The target is the putative mRNA interferase YoeB from Bacteroidota.

Target sequence: MEVVYKEKALKDLLYWKKSGDLNAQHKISKLVYDIQLHPKTGLGKPEELKYELSGLWSRKIDKKNRLIYEIHKDCIHILSMLGHYSDK

Starting binder sequence: DKKKKKKKKLLKKIEKKMKKIKKLDPEEKSEVLIELIILMVELLKVDKDPSFFEFSVDDNIYVYVPYNDDDDEEVEVRVR

Structure prediction before any mutation:
């Protein structure tokens, strides 16, 4: 299954590298791998989002951060991986 | 100049990881692939002269990093 990293997700990857948080970086790689195998189940408490975020999915990176993605027929779009969708 | 030195260092790191990834199991490949994507994005920040990057890691994994002349167009990376 093809994985597409959108621009925000690429900026977030750079953030994580500069942060030096190796646990978060490792978790992100595991989440992306897991999403490719079973997009709706598995690691990180998969959750389908609602309302203005309807159609998007979430996986937990840590207490404050989520990986947000979109499931398409033949690919996964990684939209962001920094912050929480209910946070400011 | 400084840009050429940074580009050369990044390309060396990318080449080294591409050689490493061929020997890894699928989960380990995923982790190194993300590291490759980060290096490729850093390369774009240093030098935007190449309009399109395509790296073939093996028969089934390609990384595309499109050059964007227009600030309005989004940069993305595709991994097959």
């Amino acid at each position: 299954m093809e994985v597409v990293y959108k621009e925000k997700a690429l900026k977030d990857l750079l953030y994580w590298k500069k942060s030096g948080d190796l646990n978060a970086q490792h978790k992100i790689s595991k989440l992306v791998y897991d999403i490719q195998l079973h997009p709706k189940t598995g690691l990180g408490k998969p959750e389908e989002l609602k309302y203005e975020l309807s159609g998007l999915w979430s996986r937990k990176i840590d207490k404050k951060n989520r990986l947000i993605y979109e499931i398409h027929k033949d690919c996964i779009h990684i939209l962001s991986m920094l912050g929480h969708y209910s946070d400011k | 100049d400084k840009k050429k030195k940074k580009k050369k260092k990044l390309l060396k790191k990318i080449e080294k990881k591409m050689k490493k990834i061929k020997k890894l199991d699928p989960e380990e490949k995923s982790e190194v692939l993300i590291e490759l994507i980060i290096l490729m994005v850093e390369l774009l920040k240093v030098d935007k002269d190449p309009s399109f990057f395509e790296f073939s890691v093996d028969d089934n994994i390609y990384v595309y990093v499109p050059y964007n002349d227009d600030d309005d167009e989004e940069v993305e990376v595709r991994v097959r």

Every structure and binding outcome described here comes from computation rather than experiment.

## Round 1: E76D+V79I

Computed against the starting design, E76D+V79I is negative for binding. Both substitutions lie in the binder's third strand, which pairs with a target strand. Asp76 keeps the salt bridge to target Lys6. Ile79 keeps its backbone hydrogen bond to target Val3 but loses valine's packing against target Tyr5. That loss may be the cost, although neither substitution is tested alone. The starting design remains the current lead.

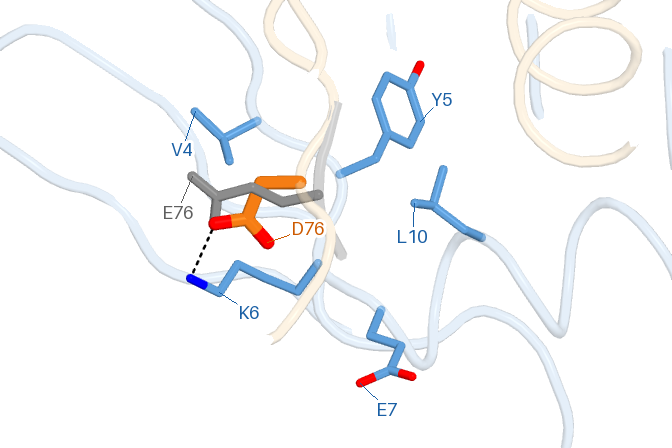
E76D beside target Val4, Tyr5, Lys6 and Glu7, with the old side chain gray, the new one orange and target residues blue. Only one of the repeated predictions is pictured each time, with dashes for its possible hydrogen bonds; only those that persist from model to model count as bonds in the text.

## Round 2: E27Y+E31F+E76S

It would seem that E27Y+E31F+E76S leaves predicted affinity far lower. In the current lead's second helix, Glu27 rests against target Tyr33 and Glu31 hydrogen-bonds to target His26, while Glu76 on the strand pairs with target Lys6. The variant cannot be placed reliably, so its contacts are unknown, but phenylalanine cannot supply that hydrogen bond, nor serine that salt bridge.

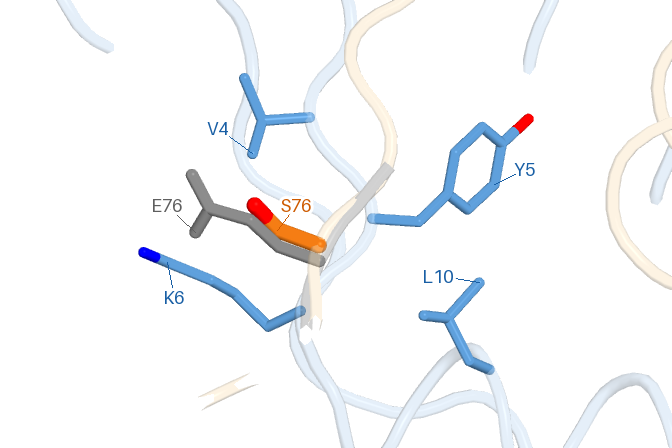
E76S near target Val4, Tyr5, Lys6 and Leu10.

## Round 3: D1S+E31D

Owing to D1S+E31D, the modelled complex strengthens. Asp31, one methylene shorter than glutamate, keeps the hydrogen bond to target His26 and turns simple packing against target Ser29 into another hydrogen bond. Binder Tyr64 also gains a hydrogen bond to target Glu2. Binder position 1 has no lasting contact before or after, making Asp31 the likelier contributor. Both substitutions carry forward.

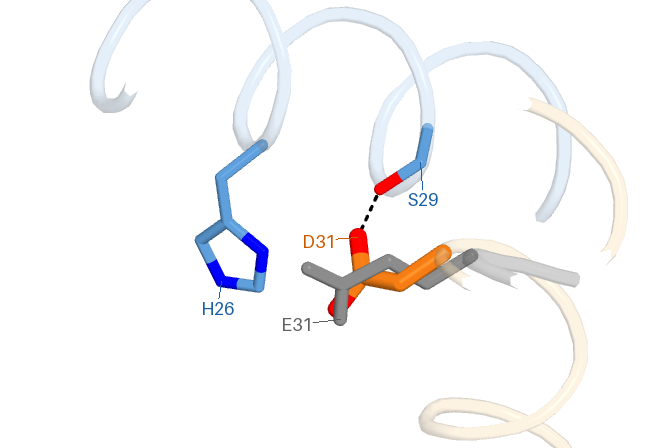
E31D beside target His26 and Ser29.

## Round 4: E76S+V79W

Computed against the current lead, E76S+V79W is negative for binding. Ser76 gives up the salt bridge to target Lys6 and hydrogen-bonds to target Glu2. Trp79 lies against target Val3 and Gln36, and its backbone partner changes from target Val3 to Met1. With binder Glu73 now pairing with target Glu7, the strand appears to have slid, perhaps to accommodate the bulky ring.

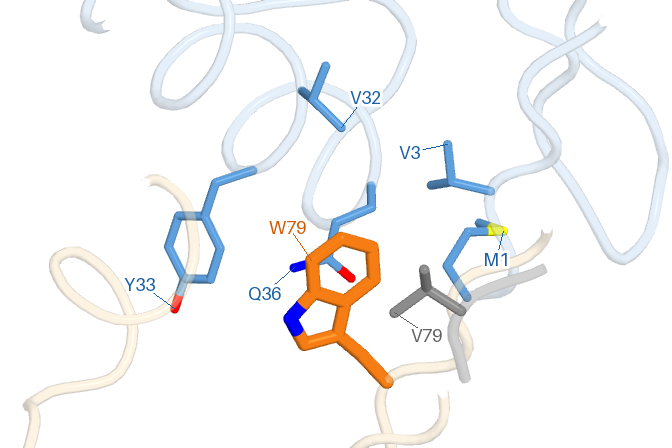
V79W near target Met1, Val3 and Gln36, with the old binder laid onto the new pose.

## Round 5: V79L

It would seem that V79L leaves predicted affinity much lower. Binder Val79 makes a backbone hydrogen bond to target Val3, whereas the leucine variant has no dependable bound arrangement. Valine branches at its beta carbon and favors strands more than leucine does. Isoleucine shares that branching yet belongs to a weaker prediction in round 1, so size may matter too.

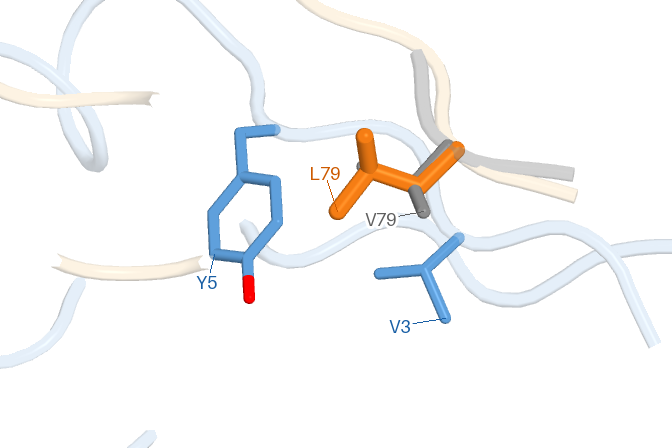
V79L beside target Val3 and Tyr5.

## Round 6: I38V+V79F+R80H

Owing to I38V+V79F+R80H, the modelled complex weakens sharply. Beforehand, binder Ile38 leans on target Lys17 and the terminal Arg80 on target Glu2. Afterward, the placement is too uncertain to read. Replacing binder Val79 is again a suspect, but the other substitutions could contribute.

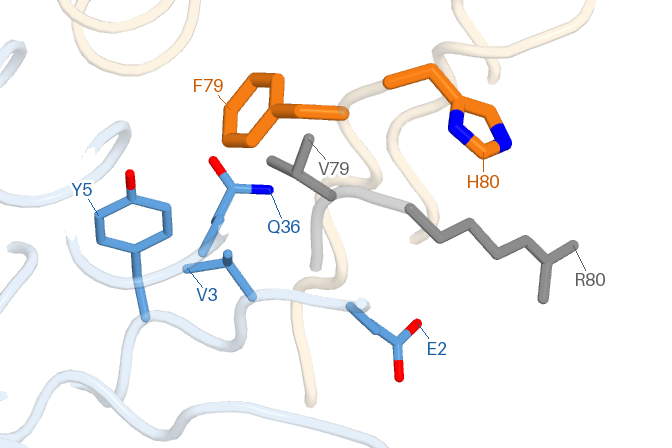
V79F+R80H near target Glu2, Val3, Tyr5 and Gln36, with the variant laid onto the earlier design's pose.

## Round 7: I38R+V77I+V79L

Computed against the current lead, I38R+V77I+V79L is strongly negative for binding, and no trustworthy pose emerges. Arg38 would bring positive charge toward target Lys17, and Ile77 enlarges a residue that pairs with target Tyr5 and touches target Leu10. However, V79L alone already produces a large predicted loss, so this round says little about its companions.

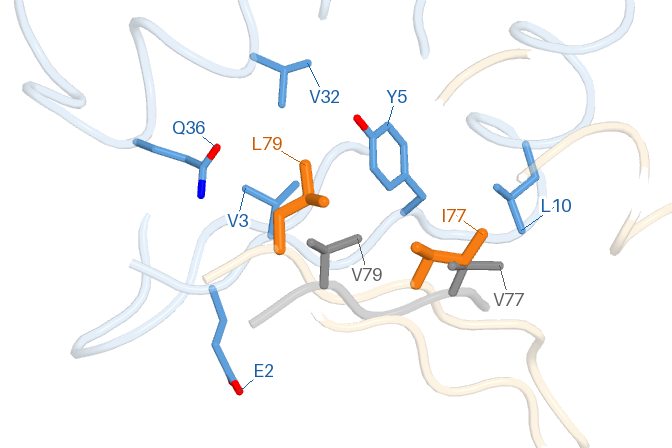
V77I+V79L near target Val3, Tyr5 and Leu10.

## Round 8: V41T

It would seem that V41T leaves predicted affinity about where it was. Val41, in the binder's second helix, touches target Leu10 and Leu14. Threonine has a similar shape, with a hydroxyl replacing one methyl, and retains only the Leu14 contact. Some polarity seems tolerable here, but the current lead keeps valine.

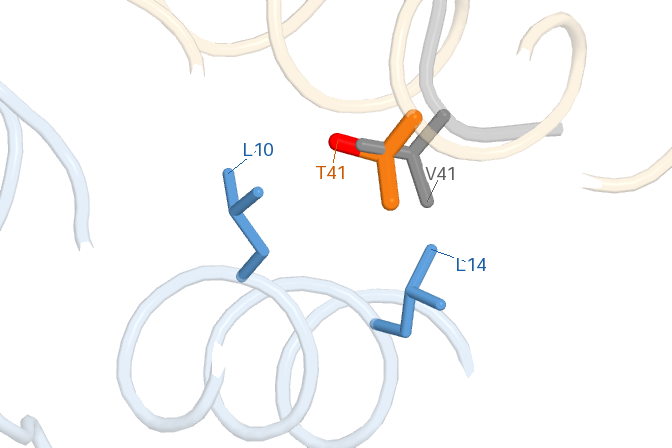
V41T beside target Leu10 and Leu14.

## Round 9: D31K+E74A

Owing to D31K+E74A, the modelled complex weakens. Lys31 merely rests against target His26, losing aspartate's hydrogen bonds to target His26 and Ser29. Ala74 removes a negative loop charge near target Glu7, which ought to relieve repulsion. Any relief appears to be outweighed, plausibly by the lost hydrogen bonds, which include that from binder Tyr64 to target Glu2.

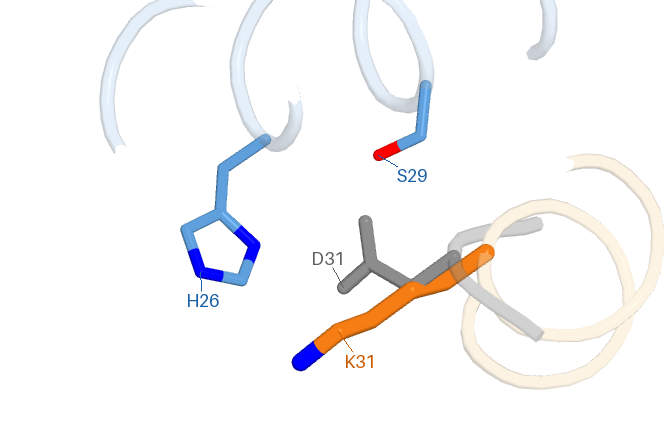
D31K beside target His26 and Ser29.

## Round 10: I37V+E73I+E76R

Computed against the current lead, I37V+E73I+E76R is positive for binding. Val37 preserves the helix's packing against target Tyr5. Where Glu76 formed a salt bridge with target Lys6, the oppositely charged Arg76 forms one with target Glu2. Binder position 73, previously without a lasting contact, takes over from Val75 as the backbone partner of target Glu7.

This suggests that the strand slides by two residues, which keeps its alternating side chains facing the same sides of the sheet. Binder Glu74 leaves the like-charged target Glu7, and binder Ser30 and Asp31 gain hydrogen bonds to target Ser29. A similar slide accompanies a predicted loss in round 4, so the side chains involved probably matter. No substitution can be credited alone, and all three carry forward.

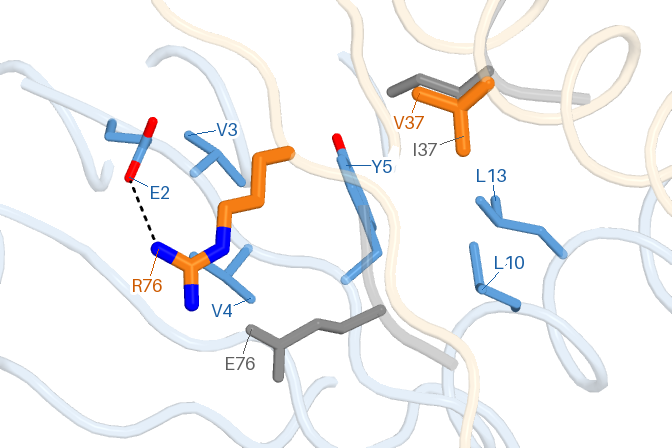
I37V+E76R near target Glu2, Val4 and Tyr5, with the old binder laid onto the new pose.

## Round 11: K6L

It would seem that K6L leaves predicted affinity higher. This position in the binder's first helix has no persistent target contact as either lysine or leucine, so contacts do not explain the gain. Leucine might help stabilize the binder's own fold. It joins the current lead.

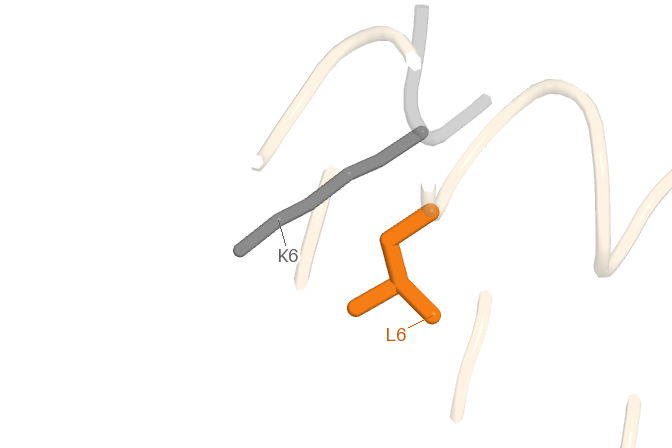
K6L, with no target residue close enough to draw.

## Round 12: E42I+D71S+R76Q

Owing to E42I+D71S+R76Q, the modelled complex weakens greatly. The salt bridges from binder Glu42 to target Lys17 and from binder Arg76 to target Glu2 both disappear. Ile42 instead touches target Leu14, Gln76 retains packing against target Val4, and Ser71 only grazes target Glu7. Packing seems a poor replacement for the charge pairs, though their separate contributions are unresolved.

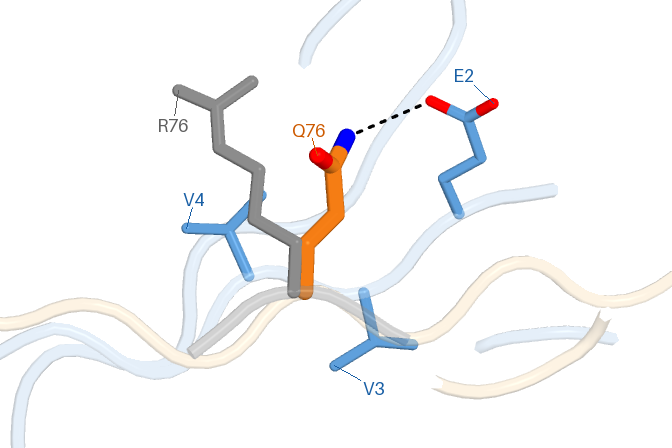
R76Q beside target Glu2, Val3 and Val4.

## Round 13: I34L+Y64K

Computed against the current lead, I34L+Y64K is strongly negative for binding. Leu34 keeps isoleucine's contacts with target Leu13, Ile28 and Ser29 and adds target Tyr5, but nearby binder Ser30 and Asp31 lose hydrogen bonds to target Ser29. In the second strand, Lys64 loses tyrosine's hydrogen bond to target Glu2. A nudged helix, the missing tyrosine or both could be responsible.

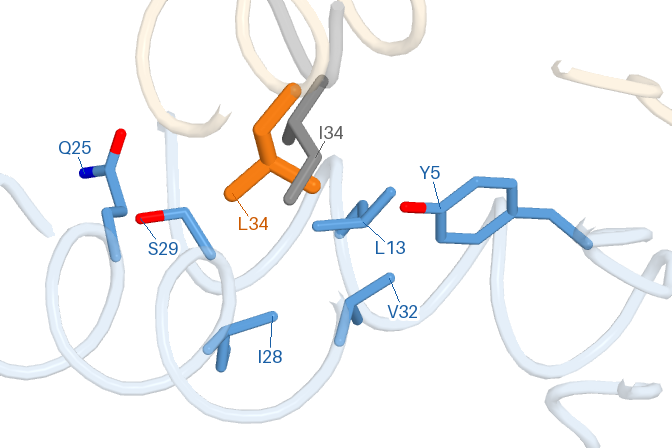
I34L among target Tyr5, Leu13, Ile28 and Ser29.

## Round 14: S30P

It would seem that S30P leaves predicted affinity lower. Binder Ser30 hydrogen-bonds to both the backbone and side chain of target Ser29. Proline, with neither a hydroxyl nor a backbone NH, simply sits against target Ser29 and Tyr33. Binder Asp31 also loses its backbone hydrogen bond to target Ser29, suggesting that this patch prefers polar partners.

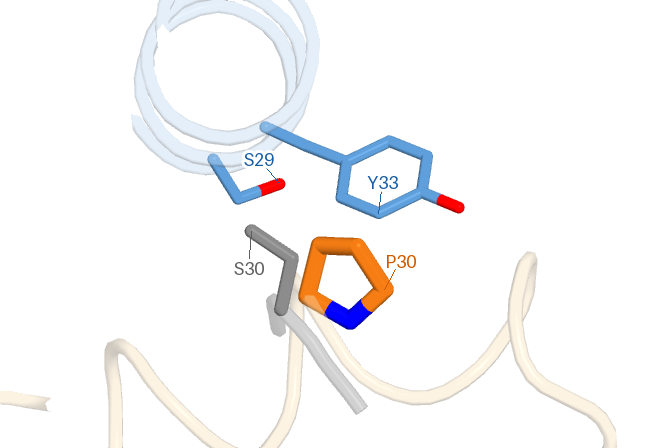
S30P beside target Ser29 and Tyr33.

## Round 15: D25K+P26K

With D25K+P26K, the modelled complex holds about as before. Binder loop position 25 stays out of contact, while Lys26, at the start of the second helix, only brushes the target Tyr33 that proline packed against. Binder Ser30 also loses a hydrogen bond to target Ser29. This edge of the interface seems forgiving, but neither substitution is kept.

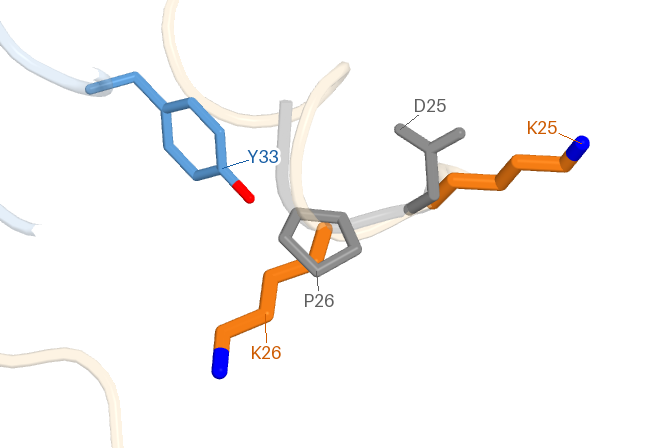
D25K+P26K near target Tyr33.

## Round 16: S30P+D71G

Computed against the current lead, S30P+D71G is negative for binding. Pro30 again exchanges hydrogen bonds for packing against target Ser29 and Tyr33. Gly71, replacing a loop aspartate with no lasting contact, scarcely reaches target Glu7. The result echoes round 14, with no evident rescue from glycine.

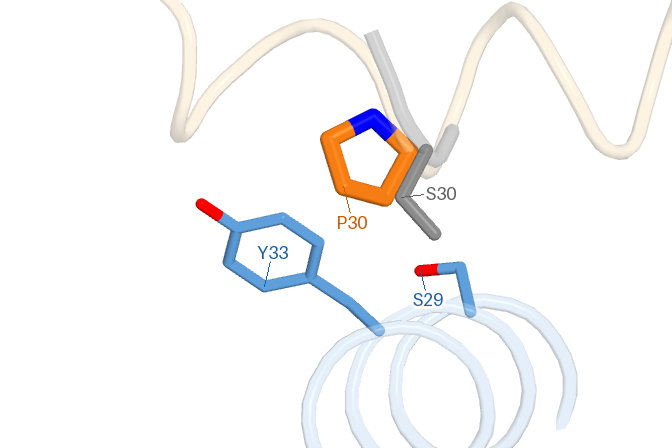
S30P with target Ser29 and Tyr33.

## Round 17: M40A

It would seem that M40A leaves predicted affinity lower. Neither residue holds a target contact, although binder Asp72 stops touching target Glu7. The contacts explain little here. Methionine may support the second helix within the binder's fold in a way that the small alanine cannot.

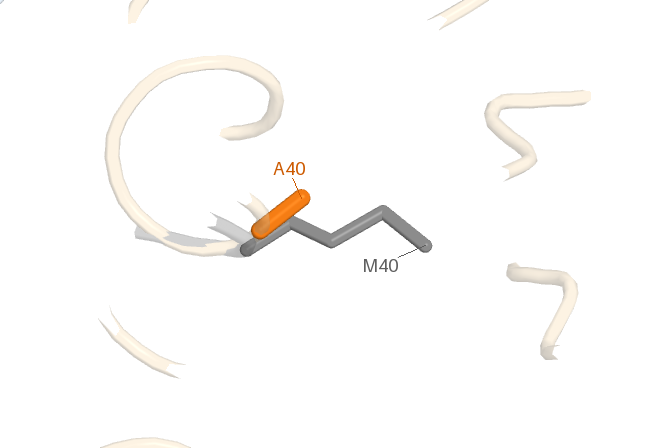
M40A, with no target residue near enough to show.

## Round 18: D49G

Owing to D49G, the modelled complex weakens. This binder loop position has no regular target contact in either form, so the interface offers no explanation. Added flexibility from glycine is one possibility. The current lead keeps aspartate.

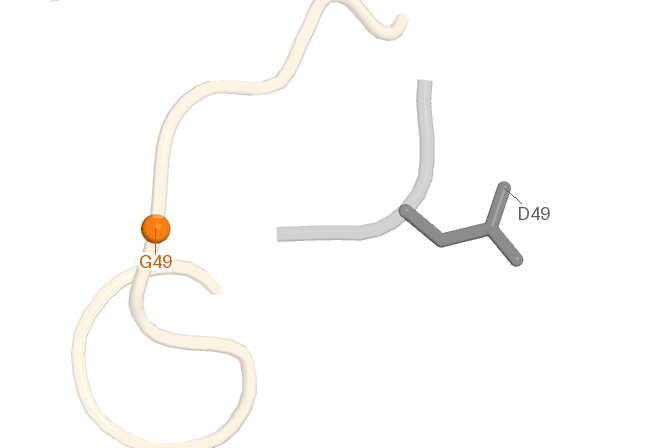
D49G, with the old binder laid onto the new pose and no target residue close enough to draw.

## What the predictions favor

The best design is the lead from round 11, carrying D1S+K6L+E31D+I37V+E73I+E76R. Its predicted binding is far better than the starting design's, and its interface is modelled with confidence.

Final binder sequence: SKKKKLKKKLLKKIEKKMKKIKKLDPEEKSDVLIELVILMVELLKVDKDPSFFEFSVDDNIYVYVPYNDDDDIEVRVRVR

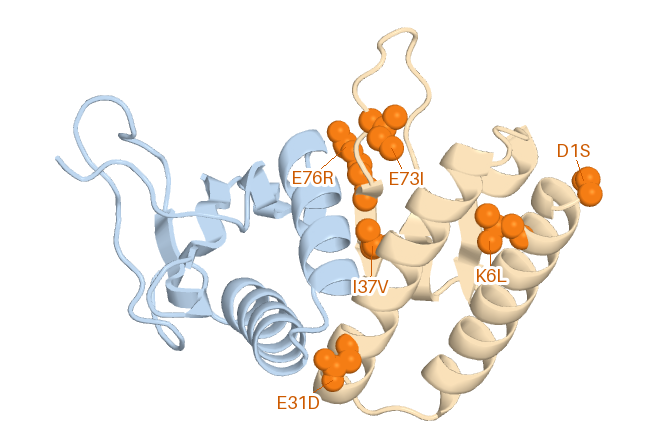
The final complex, with the target pale blue, the binder pale orange and side chains that differ from the start as orange spheres.

The predictions favor a binder that offers YoeB both a strand and a helix. Along the strand and its preceding loop, beta-branched Ile73, Val75 and Val77 pair with the backbones of target Glu7, Tyr5 and Val3, respectively. The residues alternating with them supply complementary charges: Glu74 for target Lys6, and Arg76 and Arg78 for target Glu2, which also hydrogen-bonds to binder Tyr64.

On the helix, the favored arrangement has short polar side chains at positions 30 and 31 for target Ser29 and His26. Aliphatic residues at 34, 37, 38 and 41 cover target Tyr5, Leu10, Leu13 and Ile28, with threonine tolerated at 41 in an earlier lead. An acidic residue at 42 meets target Lys17.

The predictions disfavor proline at binder position 30, along with combinations that put lysine or phenylalanine at 31, remove the salt bridges at 42 and 76, or join Leu34 with Lys64. In the original strand alignment, every variant that enlarges binder Val79 fares worse. Away from the interface, they favor leucine at binder position 6 and keeping Met40 and Asp49 rather than trimming them to alanine and glycine.